The target's sequence, for reference: MFDSSTGFRLPDGSVLSPDASLVSQQRWETLSTQERRSFVPLCPDLVVELASPSDEGPRGLTALRRKMAVYQANGARLGWLLLPDECAVEVWPASGEPQRLEQLEWLEAGSEFPGLRLELAEIWAG
The starting binder, a 64-residue minibinder: MITVAIVKKNGEYEKFLLSAYAKSKRIYLIMKSILKSVVLIQKDFDVYYKEENGKLRIYLEKKQ

Predicted complex (target, then binder):
């Protein structure tokens, strides 16, 4: 059932909720029941942010990129910022500059999450 | 949240909790795409979904 967001309290104190996330089960299992039911005190391993129509425009995209940078700085292994109006993605690695990719059929997670991928054409059509 | 497994190079599985905020149909399509790419669930479970009241619900059913 996927109709509520999970909020994360990151190591730097920021509280953020990604549109989709993967969290290591091993790390999740170190948390108490109360921690799991509040803002989860972890940075996710994979974060996905999907730009909405209200995010289109320079201020909206700037805010999303700042959010992606916060996840990166706090230990995310991989971040995906999906830009449906442009049919483009920004791949945010564990460190360093994000890479913009266009005209991909598949977005591969690479060695961080072997085999994991997104079928982008279907997602853009949606 | 859904538990998924990703196969590492050494053949071992790393397990993750997958969560999403269903703010749009594209989020459901993203979730569907992730679930199709994880091998362990396909081995022991059928993955299906049903659209109800504008929301996509994803179900795992153990294969017989």
């Amino acid at each position: 059932m996927f109709d509520s967001s999970t909020g994360f309290r990151l190591p730097d104190g920021s509280v953020l909720s990604p549109d989709a996330s993967l969290v290591s089960q091993q790390r999740w299992e170190t948390l108490s029941t109360q921690e799991r039911r509040s803002f989860v005190p972890l940075c996710p391993d994979l974060v996905v942010e999907l730009a909405s129509p209200s995010d289109e425009g320079p201020r909206g995209l700037t805010a999303l990129r700042r959010k992606m940078a916060v996840y990166q700085a706090n230990g995310a292994r991989l971040g995906w910022l999906l830009l449906p109006d442009e049919c483009a993605v920004e791949v945010w690695p564990a460190s360093g500059e994000p890479q913009r990719l266009e005209q991909l059929e598949w977005l591969e997670a690479g060695s961080e999450f072997p085999g994991l991928r997104l079928e982008l054409a279907e997602i853009w059509a949606g | 949240m859904i538990t998924v497994a990703i196969v590492k190079k050494n053949g071992e599985y790393e397990k993750f909790l997958l969560s999403a905020y269903a703010k749009s149909k594209r989020i459901y399509l993203i979730m569907k795409s992730i679930l199709k790419s994880v091998v362990l669930i396909q081995k022991d479970f059928d993955v299906y979904y049903k659209e109800e009241n504008g929301k996509l619900r994803i179900y795992l059913e153990k294969k017989q």

The target is a putative restriction endonuclease domain-containing protein from Synechococcales, and the sequence shown may be only one domain of it. Nothing here is measured: structures and binding effects alike are computational predictions.

The modelled site on the target is mostly greasy, with charges around it. F2, L22, W28, L50, L82, F113, L116, L118 and I123 supply the nonpolar surface, while D19, R77, E119 and E122 supply the charge. The target strand from D19 to Q25 also offers its backbone for pairing. The starting binder meets it with two elements. Its second strand, E14 to L18, pairs with that target strand, and its first helix, R26 to S37, lies across L50, L118, I123 and their neighbors. The loop between them, S19 to K23, sits near target S4, D19 and S21.

Trial 1 makes the mutation L18Y. In the starting design, the baseline for now, binder L18 sits on the pairing strand and rests against target L22. The calculation disfavors the change, so the baseline stays. Y18 still reaches L22, but nearby binder S19 loses its hydrogen bond to target S21, and K23 loses its contact with D19 and its hydrogen bond to the backbone of L50. Perhaps the larger, more polar ring disturbs its neighbors.

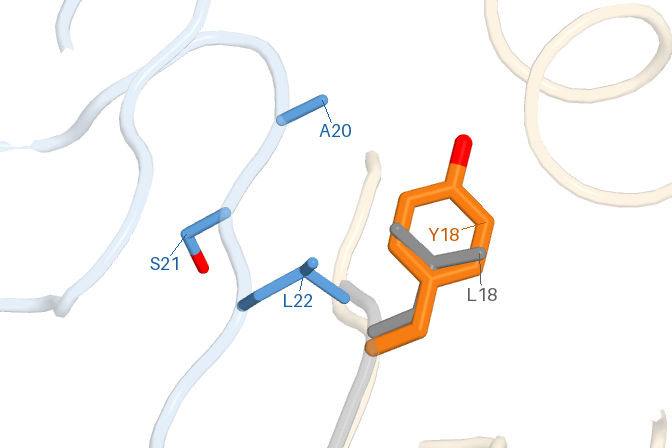
Close-up of L18Y with the old side chain in gray, the new one in orange, and target residues A20, S21 and L22 in blue. The close-ups each come from a single predicted structure, whose polar contacts are dashed; the text goes by what most predictions agree on, which may be fewer bonds.

Trial 2 combines S19P and M31Y. Binder S19, in the loop after the strand, hydrogen-bonds with target S21 through both backbone and side chain. Binder M31, on the helix, touches target F2. The pair is favored by the calculation and becomes the new baseline. P19 now leans on target F2 and D3, while Y31 meets A20 and hydrogen-bonds to the backbone of S21. Proline's nonpolar ring plausibly suits F2, and tyrosine can offer both an aromatic face and a hydroxyl, but this trial can't divide the credit.

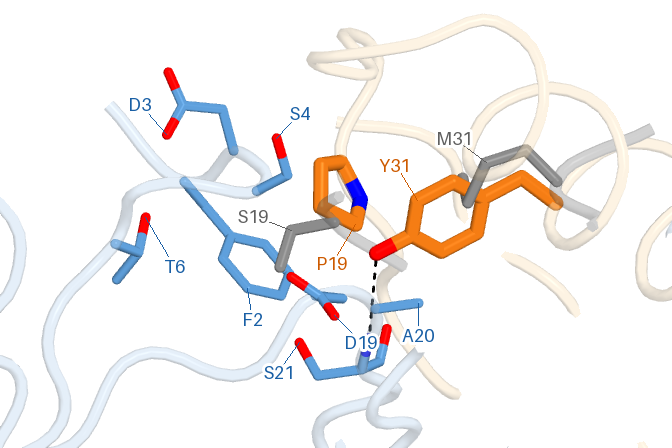
Close-up of S19P and M31Y, with target residues F2, D3, S4, T6, D19, A20 and S21.

Trial 3 tests I27V. Binder I27, near the start of the helix, touches target D19 and L50. The mutation is computed to be neutral, and the baseline is unchanged. V27 keeps D19 but no longer reaches L50. Valine is one carbon shorter and just as greasy, which may be why so little changes.

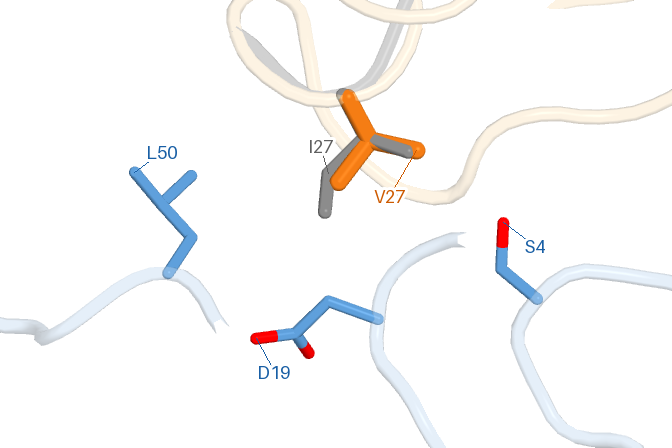
Close-up of I27V, with target residues S4, D19 and L50.

Trial 4 tests V7E. Binder V7 is on the first strand, at the margin of the interface, and only grazes target P114. This one is computed to be favorable, and E7 joins the baseline. The contacts don't say why: E7 grazes P114 just as V7 did, and the one listed change elsewhere is a loss, between binder I27 and target L50.

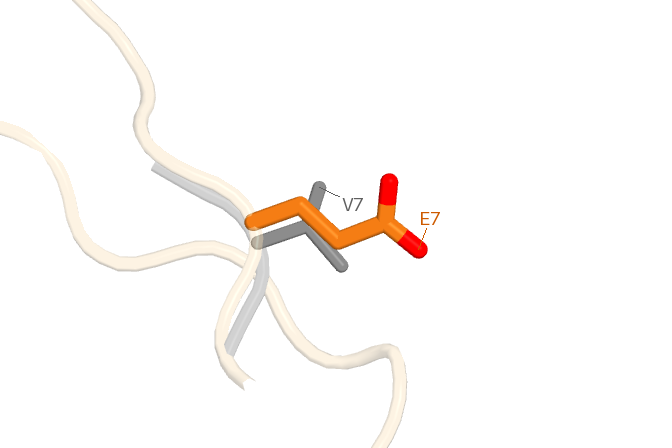
Close-up of V7E at the margin of the interface, where no target residue is close enough to be drawn.

Trial 5 pairs M1L with I34L. Binder M1 lies against target F2 and W28, and binder I34, on the helix, against L116 and L118. Together they are disfavored by the calculation, so the baseline holds. L1 keeps both of its partners, and L34 keeps its own and adds W80. Binder K23 loses touch with target S4, but that hardly accounts for the result, which the contacts leave unexplained.

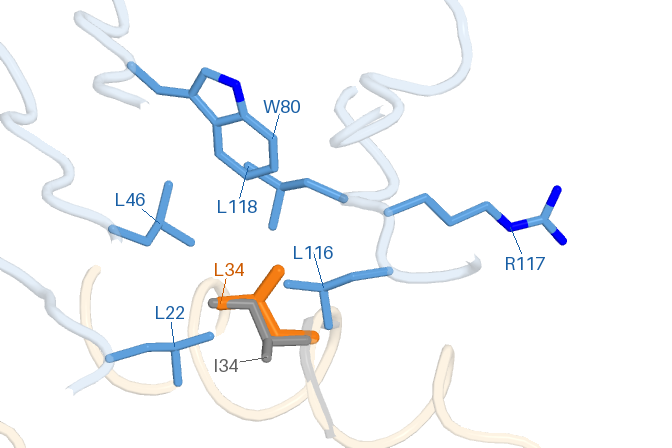
Close-up of I34L, with target residues L22, L46, W80, L116, R117 and L118.

Trial 6 changes three residues: E14W, F16N and I30Y. Binder E14 forms a salt bridge with target R77. F16 nestles among L22, V23, S24, D45 and F113, and I30 touches L82 and I123. The combination is strongly disfavored, and the baseline stays. The model gives no reliable placement for this variant, so there are no new contacts to interpret. Giving up both the charge facing R77 and the aromatic bulk at 16 is a likely part of the problem.

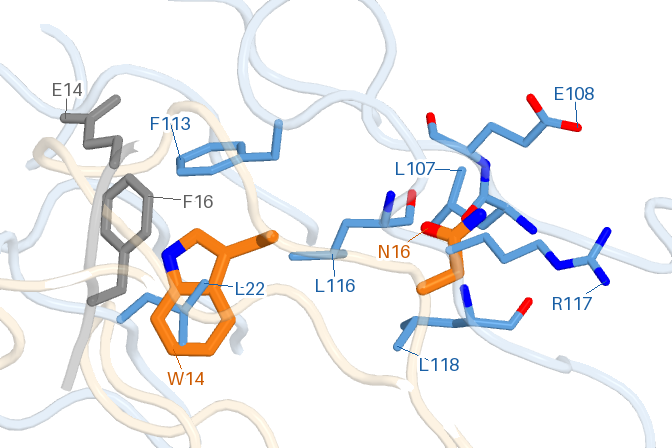
Close-up of E14W and F16N, with the variant laid onto the earlier design's pose and target residues L22, L107, E108, F113, L116, R117 and L118.

Trial 7 pairs F16Y with L18A. F16 has the same five target neighbors as before, and L18 still rests against L22. The pair is computed to be unfavorable and is not carried forward. Y16 keeps all five neighbors and even gains a hydrogen bond to R77, whereas A18 only grazes F2, S21 and L22. Alanine may simply offer too little nonpolar surface at 18, though a cost from the tyrosine can't be excluded.

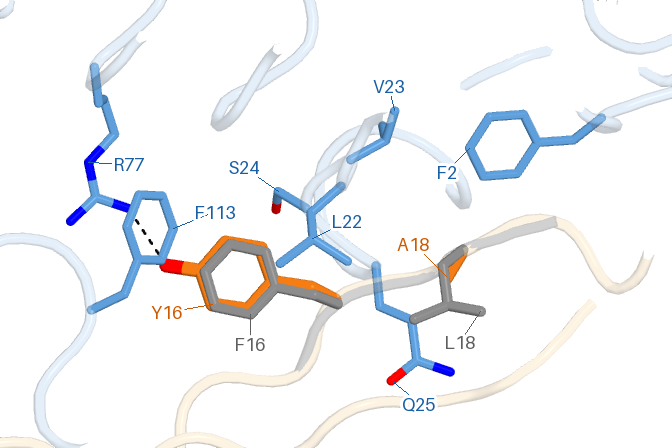
Close-up of F16Y and L18A, with target residues F2, L22, V23, S24, Q25, R77 and F113.

Trial 8 brings together L18I, L29K and D44E. L18 touches target L22; L29, on the helix, touches E122, I123 and G126; D44, on the binder's second helix, has no steady contact with the target. The calculation favors the set, and all three mutations enter the baseline. I18 only grazes F2, S21 and L22. K29 forms a salt bridge with E122, hydrogen-bonds to that residue's backbone and still touches I123, while binder K32 gives up its own salt bridge with E122. A positive charge beside E122 is the plainest explanation, but the three are not separated.

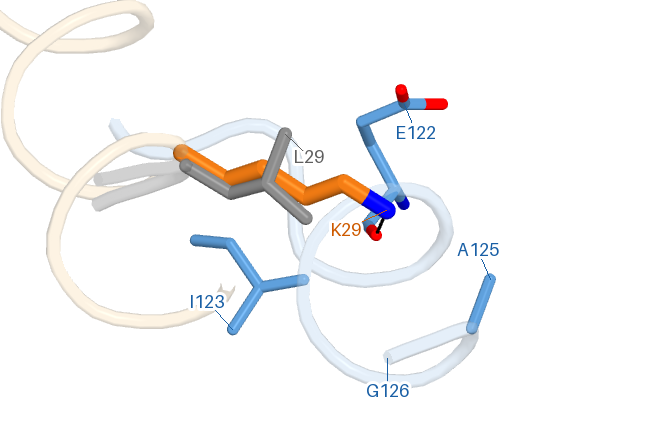
Close-up of L29K, with target residues E122, I123, A125 and G126.

Trial 9 tests T3K. Binder T3, on the first strand, just brushes target Q25. The outcome is about even, so the baseline keeps its threonine. K3 makes fuller contact with Q25, and I18 now settles against L22. Q25 is uncharged, so lysine's charge probably finds little to pair with here.

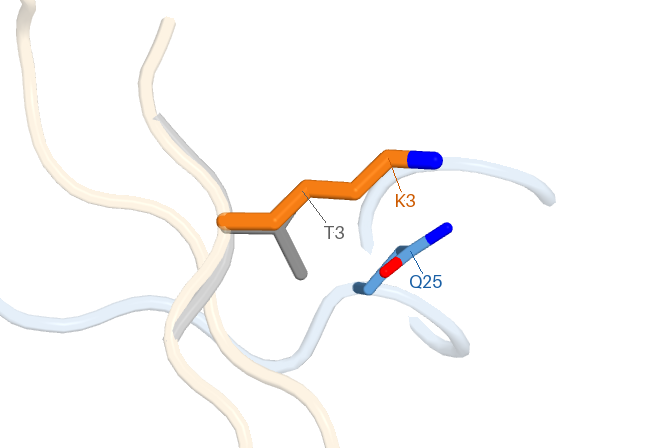
Close-up of T3K, with target residue Q25.

Trial 10 combines M1E, E7Q and E14R. In the baseline, M1 lies against target F2 and W28, E7 grazes P114, and E14 holds its salt bridge with R77. The calculation disfavors the trio, and the baseline stands. E1 now only grazes F2 and W28, Q7 sits much as E7 did, and R14 loses R77 and skims D45 and E112. Putting a positive charge where a negative one faced R77 is a likely cost, though not necessarily the only one.

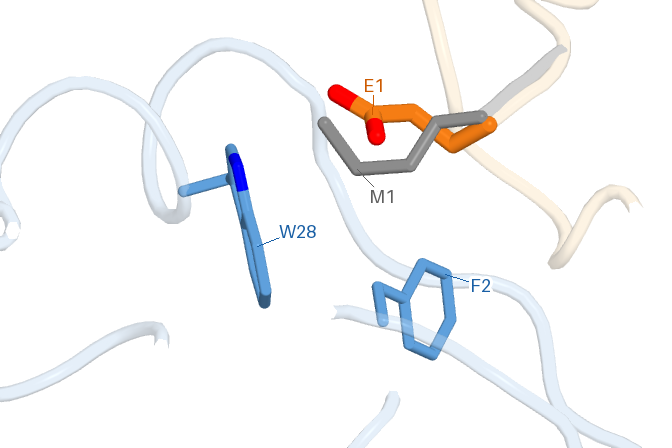
Close-up of M1E, with target residues F2 and W28.

Trial 11 combines I18F, P19V and I34T. I18 grazes F2, S21 and L22 on the target, P19 leans on F2 and D3, and I34 touches L116. This set is strongly disfavored and is dropped. F18 gains fuller contact with A20 and L22, V19 forms a backbone hydrogen bond with S21, and T34 keeps L116. Meanwhile binder L17 loses F2 and Q25, and Y31 loses A20. The new contacts may not repay the lost ones, but no single mutation can be blamed.

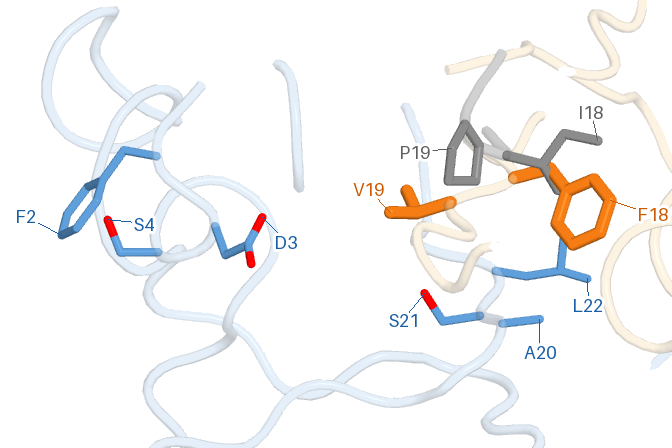
Close-up of I18F and P19V, with target residues F2, D3, S4, A20, S21 and L22.

Trial 12 tests K15N. Binder K15, on the pairing strand, shares a backbone hydrogen bond with target Q25 and rests against it. The calculation sees essentially no difference, so K15 stays. N15 keeps both interactions and adds a side-chain hydrogen bond to Q25, while I27 loses L50. Both side chains are polar, which may be all this spot asks for.

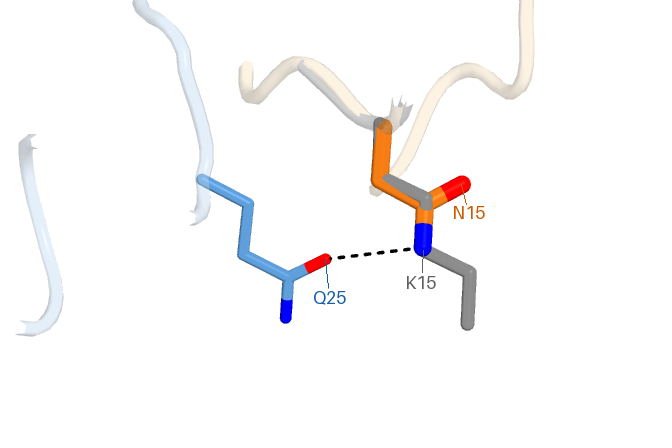
Close-up of K15N, with target residue Q25.

Trial 13 pairs P19S with I27V. P19 leans on target F2 and D3, and I27 touches D19 and L50. Together they are computed to be unfavorable, and the baseline is kept. S19 stays near D3 and hydrogen-bonds to the backbone of S4, but loses F2; V27 retains only D19. Since I27V alone was neutral in an earlier baseline, suspicion falls on P19S, perhaps because serine lacks proline's nonpolar surface.

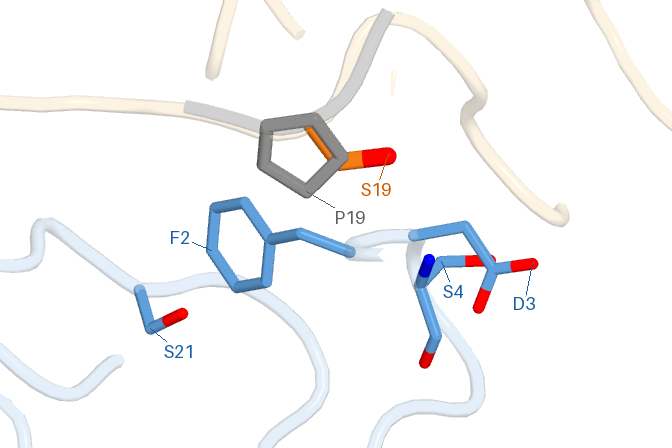
Close-up of P19S, with target residues F2, D3, S4 and S21.

Trial 14 makes three changes on the pairing strand: E14L, K15V and L17V. E14 bridges to target R77, K15 pairs with Q25, and L17 pairs with V23 while touching F2, Q25 and W28. The result is strongly disfavored, and none of the three is kept. The binder shifts on the target: residue 15 now pairs with V23 and residue 17 with S21, while binder Y13 takes over Q25. L14 touches S24 and F113 but cannot replace the salt bridge. That lost charge probably matters, though the shift makes any single cause hard to isolate.

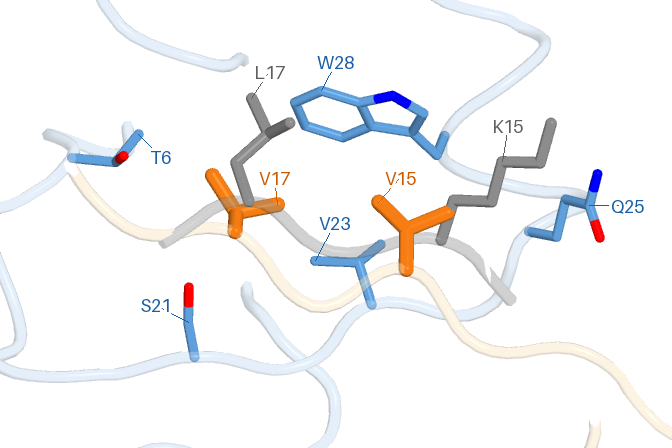
Close-up of K15V and L17V, with the old binder laid onto the new pose and target residues T6, S21, V23, Q25 and W28.

Trial 15 combines E7R, P19S and K29L. E7 grazes target P114, P19 leans on F2 and D3, and K29 is bound to E122 by charge and hydrogen bond. The trio is disfavored by the calculation, so the baseline remains. R7 still grazes P114, and S19 keeps only D3. L29 touches E122, I123 and G126 without the salt bridge, which binder K32 picks up instead. Losing the charge at 29 and the proline at 19 may both contribute.

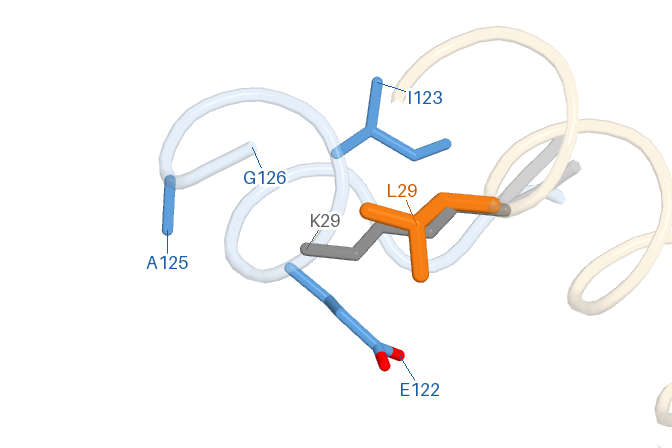
Close-up of K29L, with target residues E122, I123, A125 and G126.

Trial 16 pairs F16K with I27M. F16 sits among target L22, V23, S24, D45 and F113, and I27 touches D19 and L50. The pair is computed to be strongly unfavorable and is rejected. M27 keeps both partners, but K16 has no steady contact with the target, and the whole binder shifts, with I6 losing F113 and P114. A charged, flexible chain is probably a poor stand-in for an aromatic ring in this largely greasy pocket.

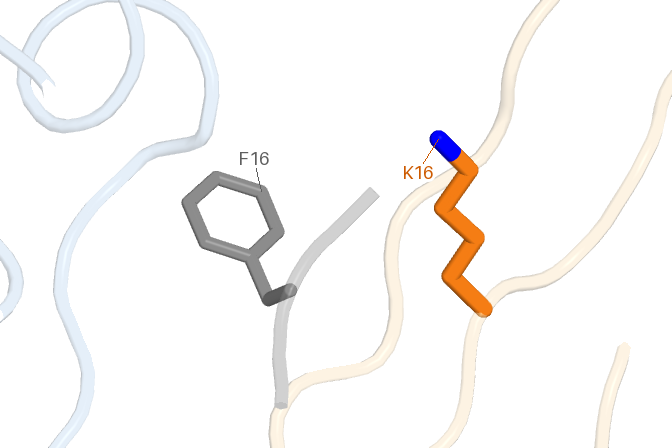
Close-up of F16K, with the old binder laid onto the new pose and no target residue close enough to be drawn.

Trial 17 pairs L17W with S37Y. L17 touches target F2, Q25 and W28, and S37, late in the helix, touches L116 and hydrogen-bonds to the backbone of R117. The calculation disfavors this pair by a wide margin, and the baseline stays. W17 keeps every contact L17 had. Y37 trades its old ones for R117 and E119, including a hydrogen bond to E119. Two much larger side chains may be hard to accommodate, but the contacts don't show which one costs more.

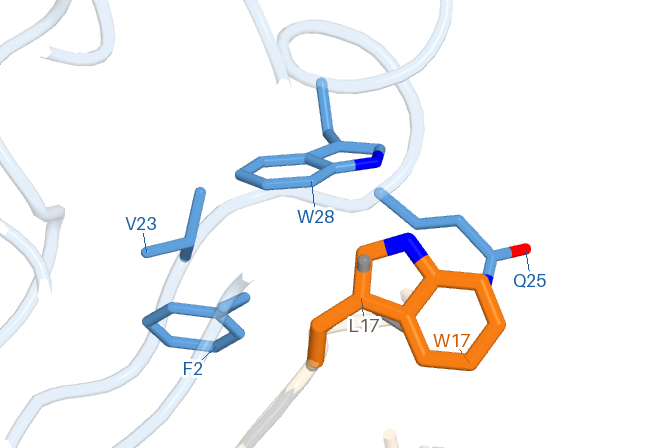
Close-up of L17W, with target residues F2, V23, Q25 and W28.

Trial 18 pairs I18F with S33N. I18 grazes F2, S21 and L22, while S33, on the helix, touches target L118 and hydrogen-bonds to the backbone of E119. The pair is disfavored, and the baseline is unchanged. F18 rests more fully against L22, and N33 keeps S33's contacts while adding a hydrogen bond to E122. Yet binder I6 loses L116, and K29 loses I123. The larger ring at 18 may be what crowds the interface, though S33N isn't cleared.

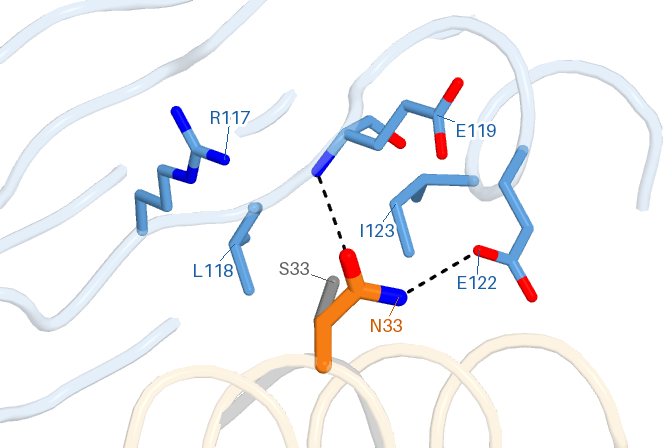
Close-up of S33N, with target residues R117, L118, E119, E122 and I123.

Trial 19 combines L17Q, P19A and K29I. L17 touches F2, Q25 and W28, P19 leans on F2 and D3, and K29 pairs with E122. The set is strongly disfavored, and the baseline stands. Q17 keeps its contacts and backbone pairing, A19 keeps only D3, and I29 touches E122, I123 and G126 without any salt bridge. Polarity next to F2 and W28, and a missing charge beside E122, are both plausible costs.

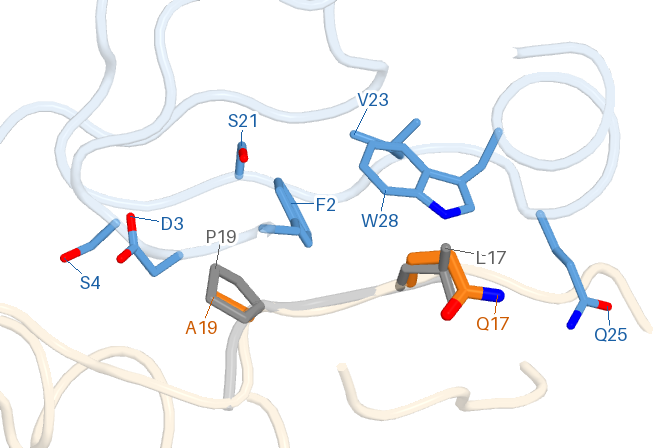
Close-up of L17Q and P19A, with target residues F2, D3, S4, S21, V23, Q25 and W28.

The best design overall is therefore the baseline from trial 8, which carries S19P, M31Y, V7E, L18I, L29K and D44E. It is computed to be far better than the start.
Its sequence: MITVAIEKKNGEYEKFLIPAYAKSKRIYKIYKSILKSVVLIQKEFDVYYKEENGKLRIYLEKKQ

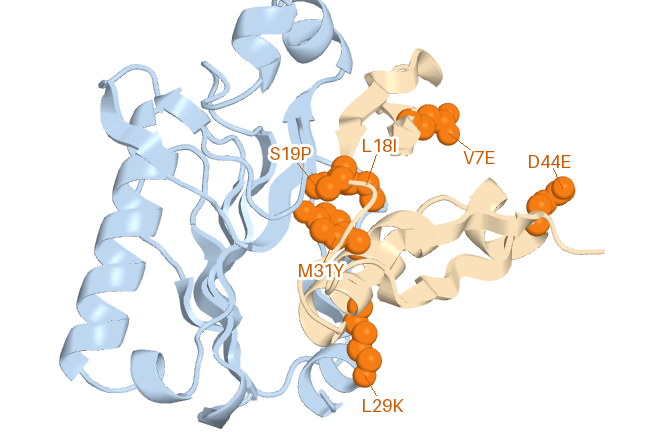
The whole final complex, with the target in pale blue, the binder in pale orange, and the side chains that differ from the start as orange spheres.

So what does this target want from a binder? The predictions favor a pairing strand with a negative charge at 14 to meet R77, an aromatic ring at 16 for the pocket around L22 and F113, and leucine at 17 against F2 and W28. Every set that replaces one of these loses, but always in company, so their separate weights are unknown. Phenylalanine is the safer choice at 16: tyrosine keeps the contacts, yet its one trial is still unfavorable.

At 18, a mid-sized aliphatic looks best. Tyrosine loses on its own, while phenylalanine and alanine lose in combinations. At 19, proline is favored over serine, alanine and valine, with the serine case helped by I27V being neutral alone. On the helix, lysine at 29 suits E122, and both greasy replacements appear in losing sets. Y31 arrives in a winning pair and is never tested alone.

Glutamate at 7 is favored on its own, for reasons the contacts don't reveal. Positions 3, 15 and 27 tolerate the mild single changes tried. What the predictions advise against is removing the charges that face R77 and E122, putting polar or charged chains in the greasy center, and judging a mutation by its new contacts alone, since several variants here gain contacts and still lose.